Client: Our target is a death-on-curing family toxin from a type II toxin-antitoxin system of Euryarchaeota: MSKKRITVDEIMEMHEEIIERYGGESGILNRGELEFIVDQVNYTRKSIFWKAAIILRGITCGHPFLDGNKRTALEAADTFLRIHGYRISANDREKIEFILDLAMHGKELDEIVEWLKKNTEKL

The starting minibinder has 72 residues: FSEDRKGIVEEAIELVEKHGMSEEILSKLKELKAEGGEELANQTAELIIKEIRSRDDIPEEDKVKLLAALLN

Predicted starting complex, target first:
Amino acid sequence: MSKKRITVDEIMEMHEEIIERYGGESGILNRGELEFIVDQVNYTRKSIFWKAAIILRGITCGHPFLDGNKRTALEAADTFLRIHGYRISANDREKIEFILDLAMHGKELDEIVEWLKKNTEKL
Amino acid sequence: FSEDRKGIVEEAIELVEKHGMSEEILSKLKELKAEGGEELANQTAELIIKEIRSRDDIPEEDKVKLLAALLN
């Protein structure tokens, strides 16, 4: 059976790499929020787009890390989609605009799902 | 407020000046560099997004750098 799950440790590794590359303060503020996101993603019967949206909103708005939450949210969601044979197809500007808008205004999960459906392609 | 983040915001200030973007954006970026703050960063991001969408003369690389200054 191919790997279809993402782990807390994998997301924390992405966070460490992001901080090393882009600067900021490494560290976790709320591990429980990250654990909740991973549980929702791994153990619910929902679409892959719903699950990627949970990752995006949960990390961006839940702030499990000291710094790098927006970048980590994008990386974790893209990694999850790649595990399932997809990738985020939006360019860098479009991804950054989306994640900034999510952080500024919030978004319902349905809205994030619709964005992902329009901005994801099969590998 | 790390020195890396101040440097990133300073680069954004330079790009705003280079491309003649609004004085309001410039003022907010200078304030953000000095004081930080999520609300100020959000207000600044909204203005930057609005202006770069209306400008075809700003290189894509510079648009990305301007927006990236607001990530954390």

How does it sit?

Consultant: The structures are computer models, and every binding effect is predicted from them, not measured. I mark target residues as such; the rest are the binder's.

Helices 3 and 4 and the tail form the interface. Leu67, Leu70 and Leu71 cover a hydrophobic patch around target Ile96 and Leu100. Beside it, Arg53 forms a salt bridge with target Glu97, and Glu60 with target Arg93.

Client: What does Glu60Gln + Val64Met + Asn72Asp do?

Consultant: The calculation disfavors it. Asp72 gains a salt bridge to target Lys70 and Met64 reaches target Ile96, but Gln60 only hydrogen-bonds to target Arg93. Losing that charge pair may outweigh the gains.

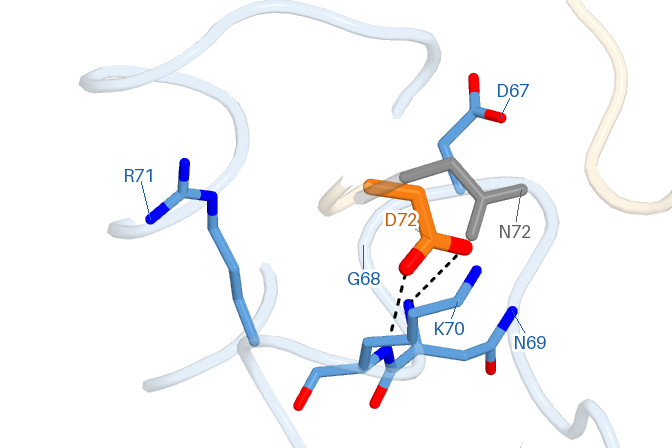
Asn72Asp beside target residues Asp67 to Arg71, with the old side chain gray, the new orange and the target blue. Dashes in these pictures mark polar contacts in a single prediction; the discussion ignores those that don't recur across predictions.

Client: And Ile49His + Glu60Trp + Val64Asp?

Consultant: This mutant is strongly disfavored. No reliable pose emerges, so contacts cannot explain why.

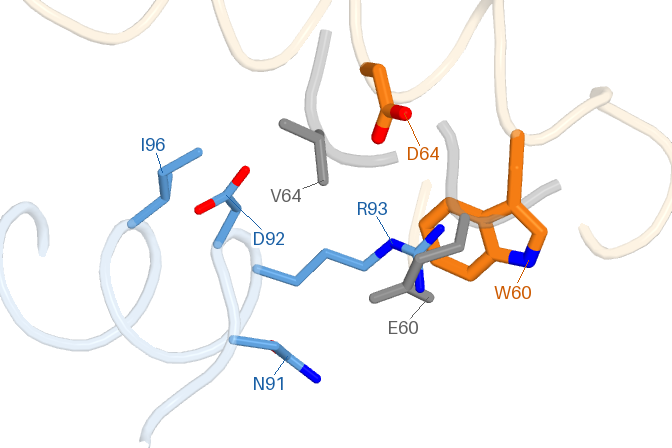
Val64Asp + Glu60Trp with target Asn91, Asp92, Arg93 and Ile96.

Client: How about Ile49Lys + Ala68Tyr?

Consultant: It is heavily disfavored. Lys49 pairs with target Asp101 and Tyr68 hydrogen-bonds to target Tyr22, but Leu67 leaves target Arg93 and Leu100. The bulky ring may displace helix 4.

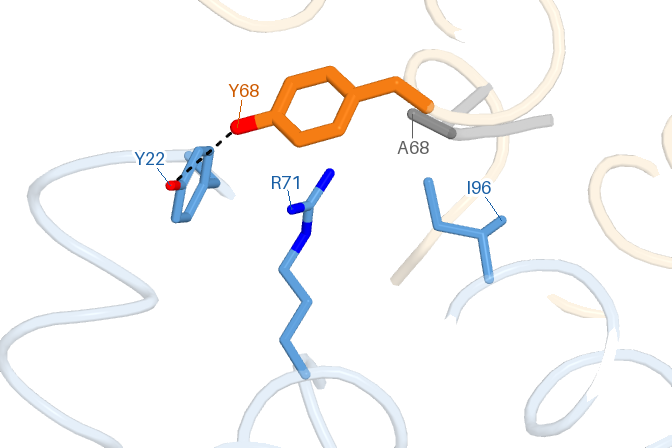
Ala68Tyr with target Tyr22, Arg71 and Ile96.

Client: What about Arg5Leu + Lys6Glu, in helix 1?

Consultant: The calculation favors it, making it the working design. Arg5 only grazed target Asp67, whereas Leu5 makes a backbone hydrogen bond with target Tyr22. Position 6 has no stable contact either way. Reduced positive charge may help the helix settle.

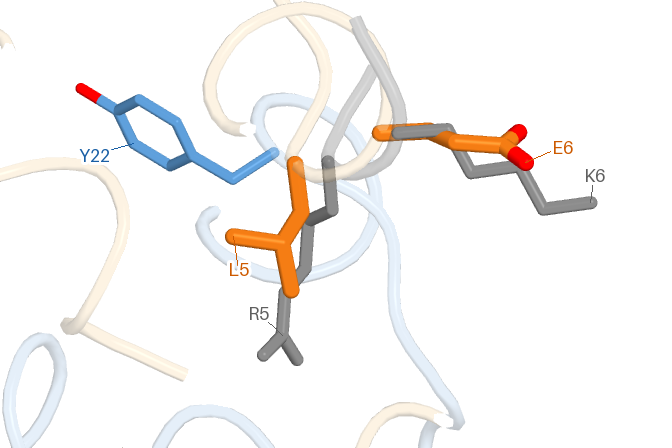
Arg5Leu + Lys6Glu with target Tyr22, the old binder overlaid on the new pose.

Client: Glu60Tyr + Leu70Glu?

Consultant: That pair is strongly disfavored. Tyr60 lies against target Arg93 without the salt bridge, and Glu70 puts a charge against target Leu100. Either could be costly.

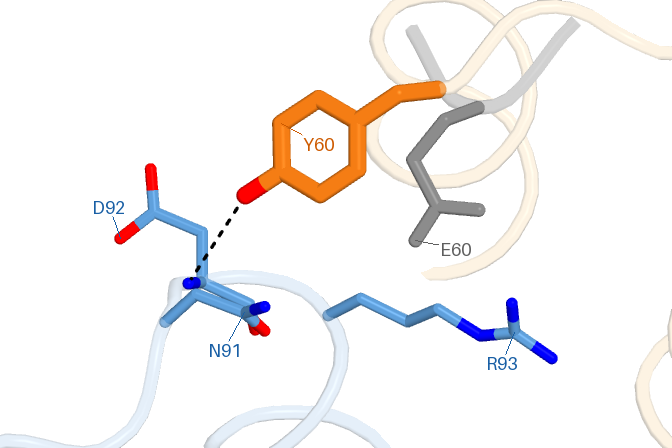
Glu60Tyr with target Asn91, Asp92 and Arg93.

Client: Gly20Asn + Ile48Met + Asn72Arg?

Consultant: This is favored, and all three join the working design. Where Asn72 made only light contact, Arg72 forms a salt bridge with target Asp67 and a backbone hydrogen bond with target Lys70. It is the likeliest contributor, though the other two, off the interface, could affect the fold.

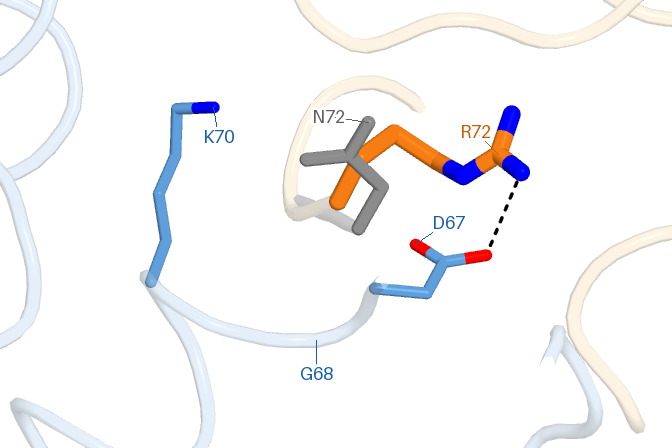
Asn72Arg with target Asp67, Gly68 and Lys70.

Client: How does Asp4Ser + Ala45Val + Arg53His fare?

Consultant: It comes out disfavored. Val45 adds contact with target Met104, but Ser4 loosens from target Tyr22, and His53 replaces the salt bridge to target Glu97 with a presumably weaker hydrogen bond.

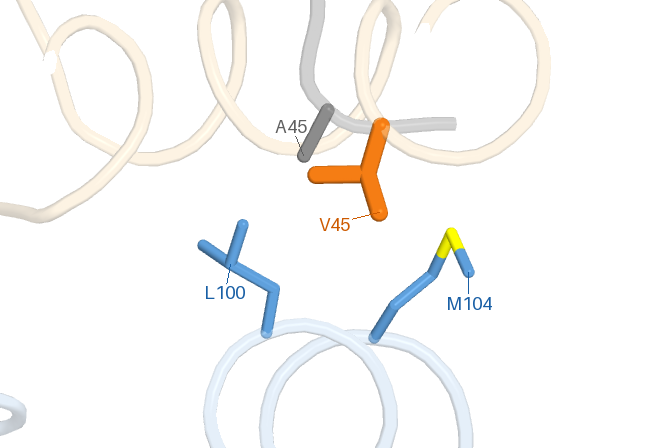
Ala45Val with target Leu100 and Met104.

Client: And Leu71Ile + Arg72Ser, in the tail?

Consultant: The calculation strongly disfavors it. Ile71 trades target Leu100 for target Ile99 and loses a backbone hydrogen bond to target Arg71. Ser72 cannot keep the salt bridge to target Asp67.

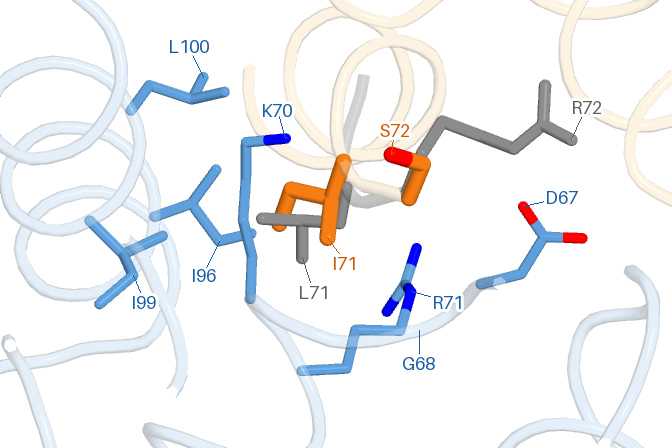
Leu71Ile + Arg72Ser with target residues including Asp67, Arg71, Ile99 and Leu100.

Client: Asp4Glu + Glu60Leu?

Consultant: This mutant is disfavored. Glu4 only brushes target Tyr22, where Asp4 rested. Leu60 still touches target Arg93 but cannot pair with its charge, suggesting that packing alone is not enough there.

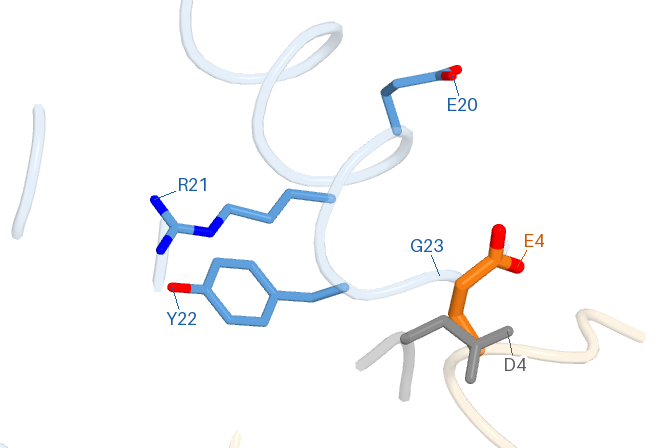
Asp4Glu with target residues Glu20 to Gly23.

Client: Glu46Met + Leu71Ile?

Consultant: It is disfavored by a wide margin. Met46 settles against target Met104, but positions 67, 70 and 71 all lose target Leu100. Isoleucine branches nearer the backbone than leucine, and both mutants carrying it at 71 suggest that shape fits poorly.

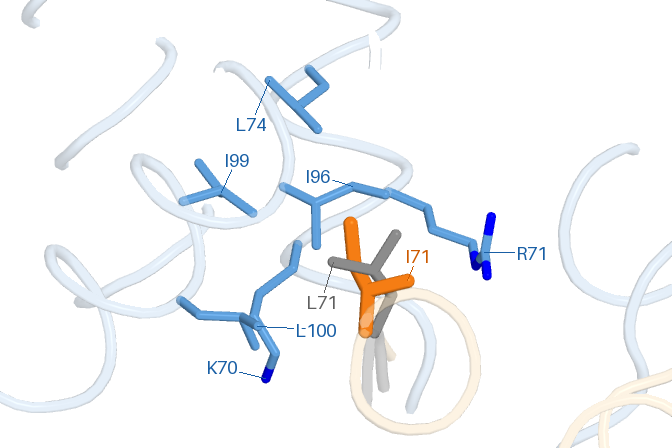
Leu71Ile with target residues including Ile96, Ile99 and Leu100.

Client: What happens with Arg53Tyr + Lys63His + Leu67Ala?

Consultant: The calculation heavily disfavors it. Tyr53 and His63 hydrogen-bond to target Glu97, but the salt bridge is gone. Ala67 hardly reaches target Ile96 and Leu100, probably leaving a gap where leucine sat.

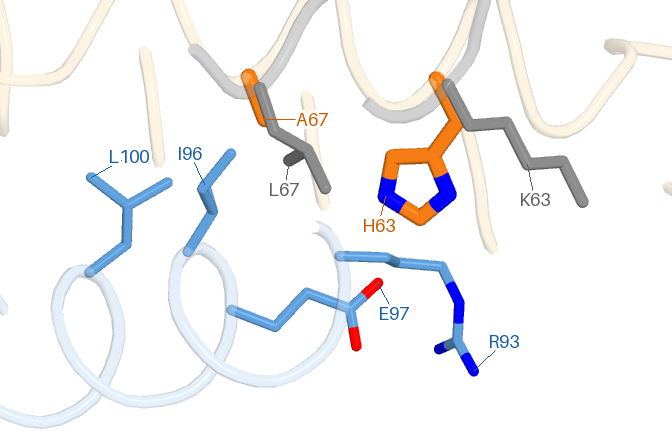
Leu67Ala + Lys63His with target Arg93, Ile96, Glu97 and Leu100.

Client: Asn42Ala + Glu46Arg + Ala68Ser?

Consultant: That is disfavored. Ala42 gives up a hydrogen bond to target Lys70 and most contact with target Met104. The other two change little at the interface, so the shorter side chain is a plausible cause.

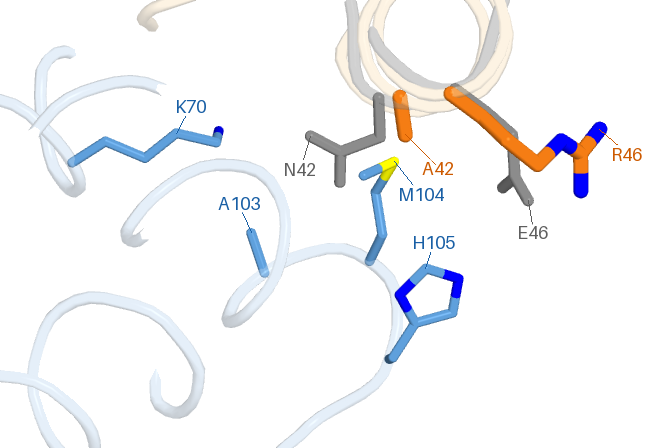
Asn42Ala + Glu46Arg with target Lys70, Ala103, Met104 and His105.

Client: Phe1Tyr + Asp4Ser + Glu60Arg?

Consultant: It is strongly disfavored. Tyr1 and Ser4 loosen from target Arg21 and Tyr22. Arg60 loses target Arg93 altogether, as expected if the like charges repel.

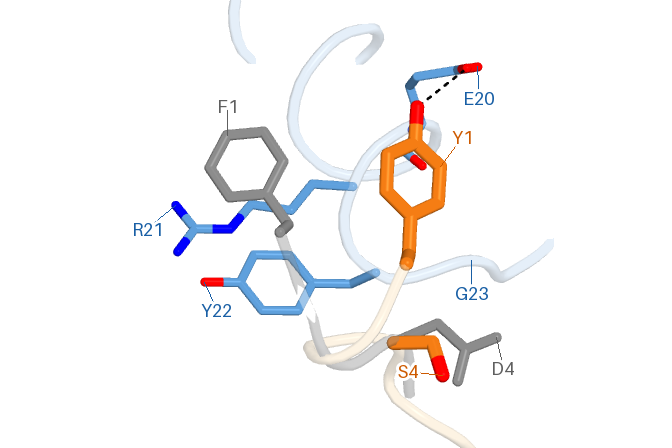
Asp4Ser + Phe1Tyr with target residues Glu20 to Gly23.

Client: And Ile8Thr + Lys63Tyr?

Consultant: The calculation sharply disfavors it. Tyr63 removes a positive charge near target Arg93 and hydrogen-bonds to target Glu97, but Arg53 loses its salt bridge there, perhaps through competition. Thr8 also drops the contact with target Tyr22.

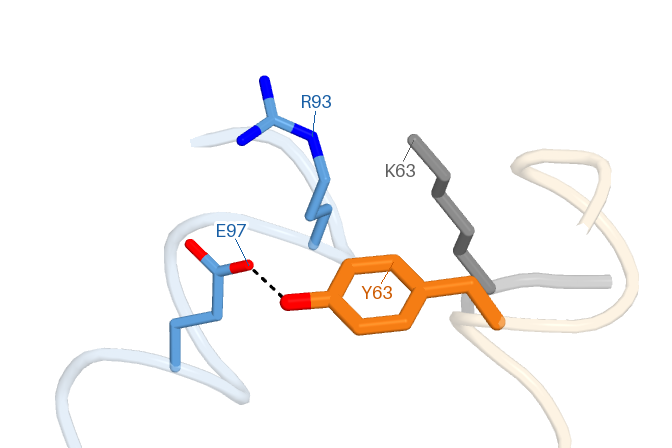
Lys63Tyr with target Arg93 and Glu97.

Client: Glu3Gly + Asn42Leu?

Consultant: This pair is favored and enters the working design. Leu42 forgoes the hydrogen bond to target Lys70 and lies against target Ala103 and Met104, a nonpolar surface that should suit it. Gly3 stays peripheral, but nearby Leu5 now meets target Gly23 and Gly24, so either mutation may contribute.

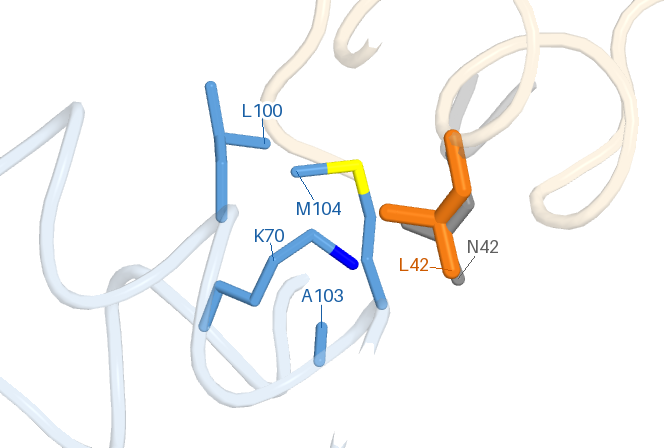
Asn42Leu with target Lys70, Leu100, Ala103 and Met104.

Client: Gly3Ile + Leu5Phe?

Consultant: It is disfavored. Ile3 reaches target Ile96 while Phe5 leaves target Gly23 and Gly24, suggesting that the binder's N-terminus shifts unhelpfully.

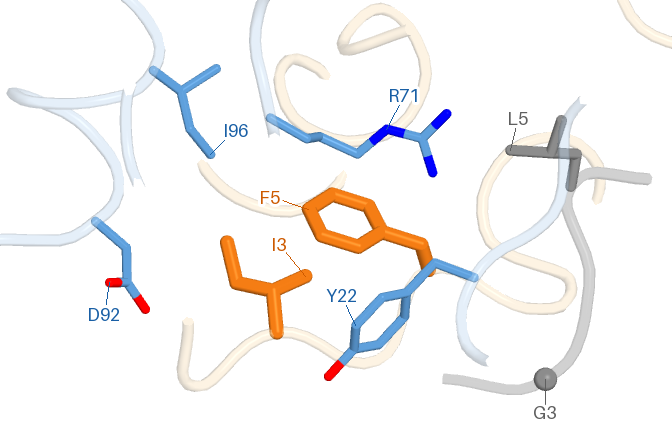
Gly3Ile + Leu5Phe with target Tyr22, Arg71, Asp92 and Ile96, the old binder overlaid on the new pose.

Client: What about Ile8Leu + Leu70Arg?

Consultant: This is strongly disfavored. Both positions touch the target only lightly, before and after, so their own contacts don't explain it. Elsewhere, Leu5 loses target Gly23 and Gly24, and Glu38 its hydrogen bond to target His63.

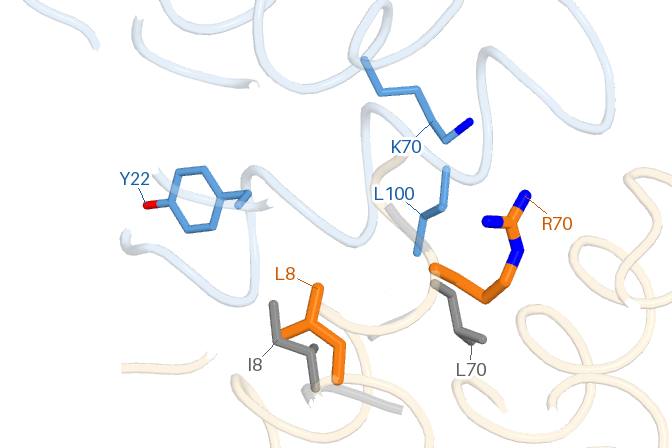
Leu70Arg + Ile8Leu with target Tyr22, Lys70 and Leu100.

Client: Phe1Ile + Leu70Lys?

Consultant: The calculation strongly disfavors this too. Ile1 scarcely meets the target, while Lys70 lies against target Leu100. Every mutant with a charge at 70 fares badly, so leucine may support the hydrophobic patch or the binder's own fold, though none isolates the change.

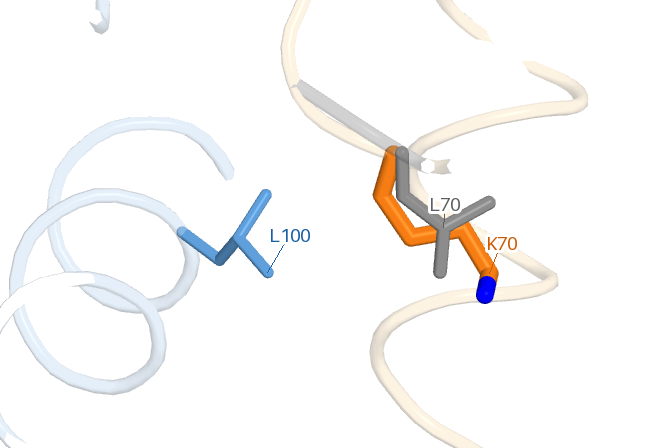
Leu70Lys with target Leu100.

Client: Phe1Met + Leu5Phe?

Consultant: It is neither favored nor disfavored, so the working design stays. Met1 only grazes target Glu20. Phe5 here keeps target Gly23 and Gly24 and adds target Asp67, suggesting that the ring can be tolerated, depending on its neighbors.

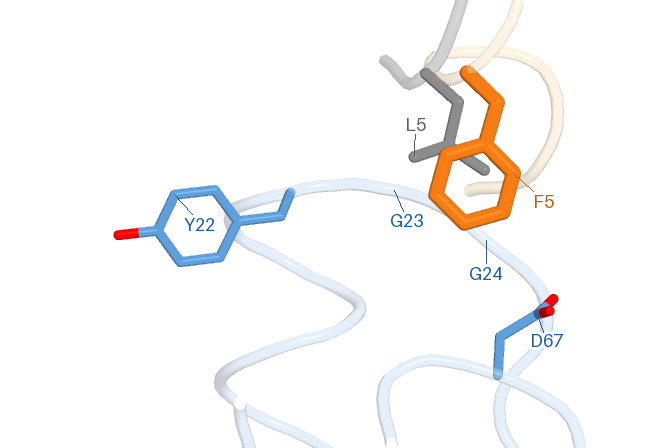
Leu5Phe with target Tyr22, Gly23, Gly24 and Asp67.

Client: Which design is best overall?

Consultant: The one carrying Glu3Gly + Arg5Leu + Lys6Glu + Gly20Asn + Asn42Leu + Ile48Met + Asn72Arg, which the calculation strongly favors over the start: FSGDLEGIVEEAIELVEKHNMSEEILSKLKELKAEGGEELALQTAELMIKEIRSRDDIPEEDKVKLLAALLR

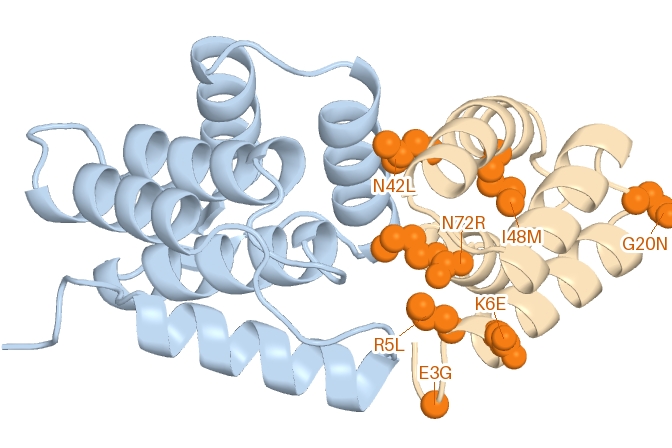
The final complex, target pale blue and binder pale orange, with side chains that differ from the start as orange spheres.

Client: So what does this target want from a binder?

Consultant: The predictions favor a hydrophobic center: Leu67 and Leu71 on the patch around target Ile96 and Leu100, Leu70 alongside, and Leu42 on target Ala103 and Met104. Around it they favor complementary charges, with Glu60 facing target Arg93, Arg53 facing target Glu97 and Glu38 facing target Lys70. At the edges, they favor a nonpolar residue at 5 against target Gly23 and Gly24, and Arg72, which in the final model holds target Gly68 and Asn69 through backbone hydrogen bonds.

Because the mutations come in groups, these preferences are inferences. The predictions argue against breaking the salt bridges at 53 and 60, placing a charge at 70, shrinking 42 or 67, or using isoleucine at 71, even when new contacts appear elsewhere.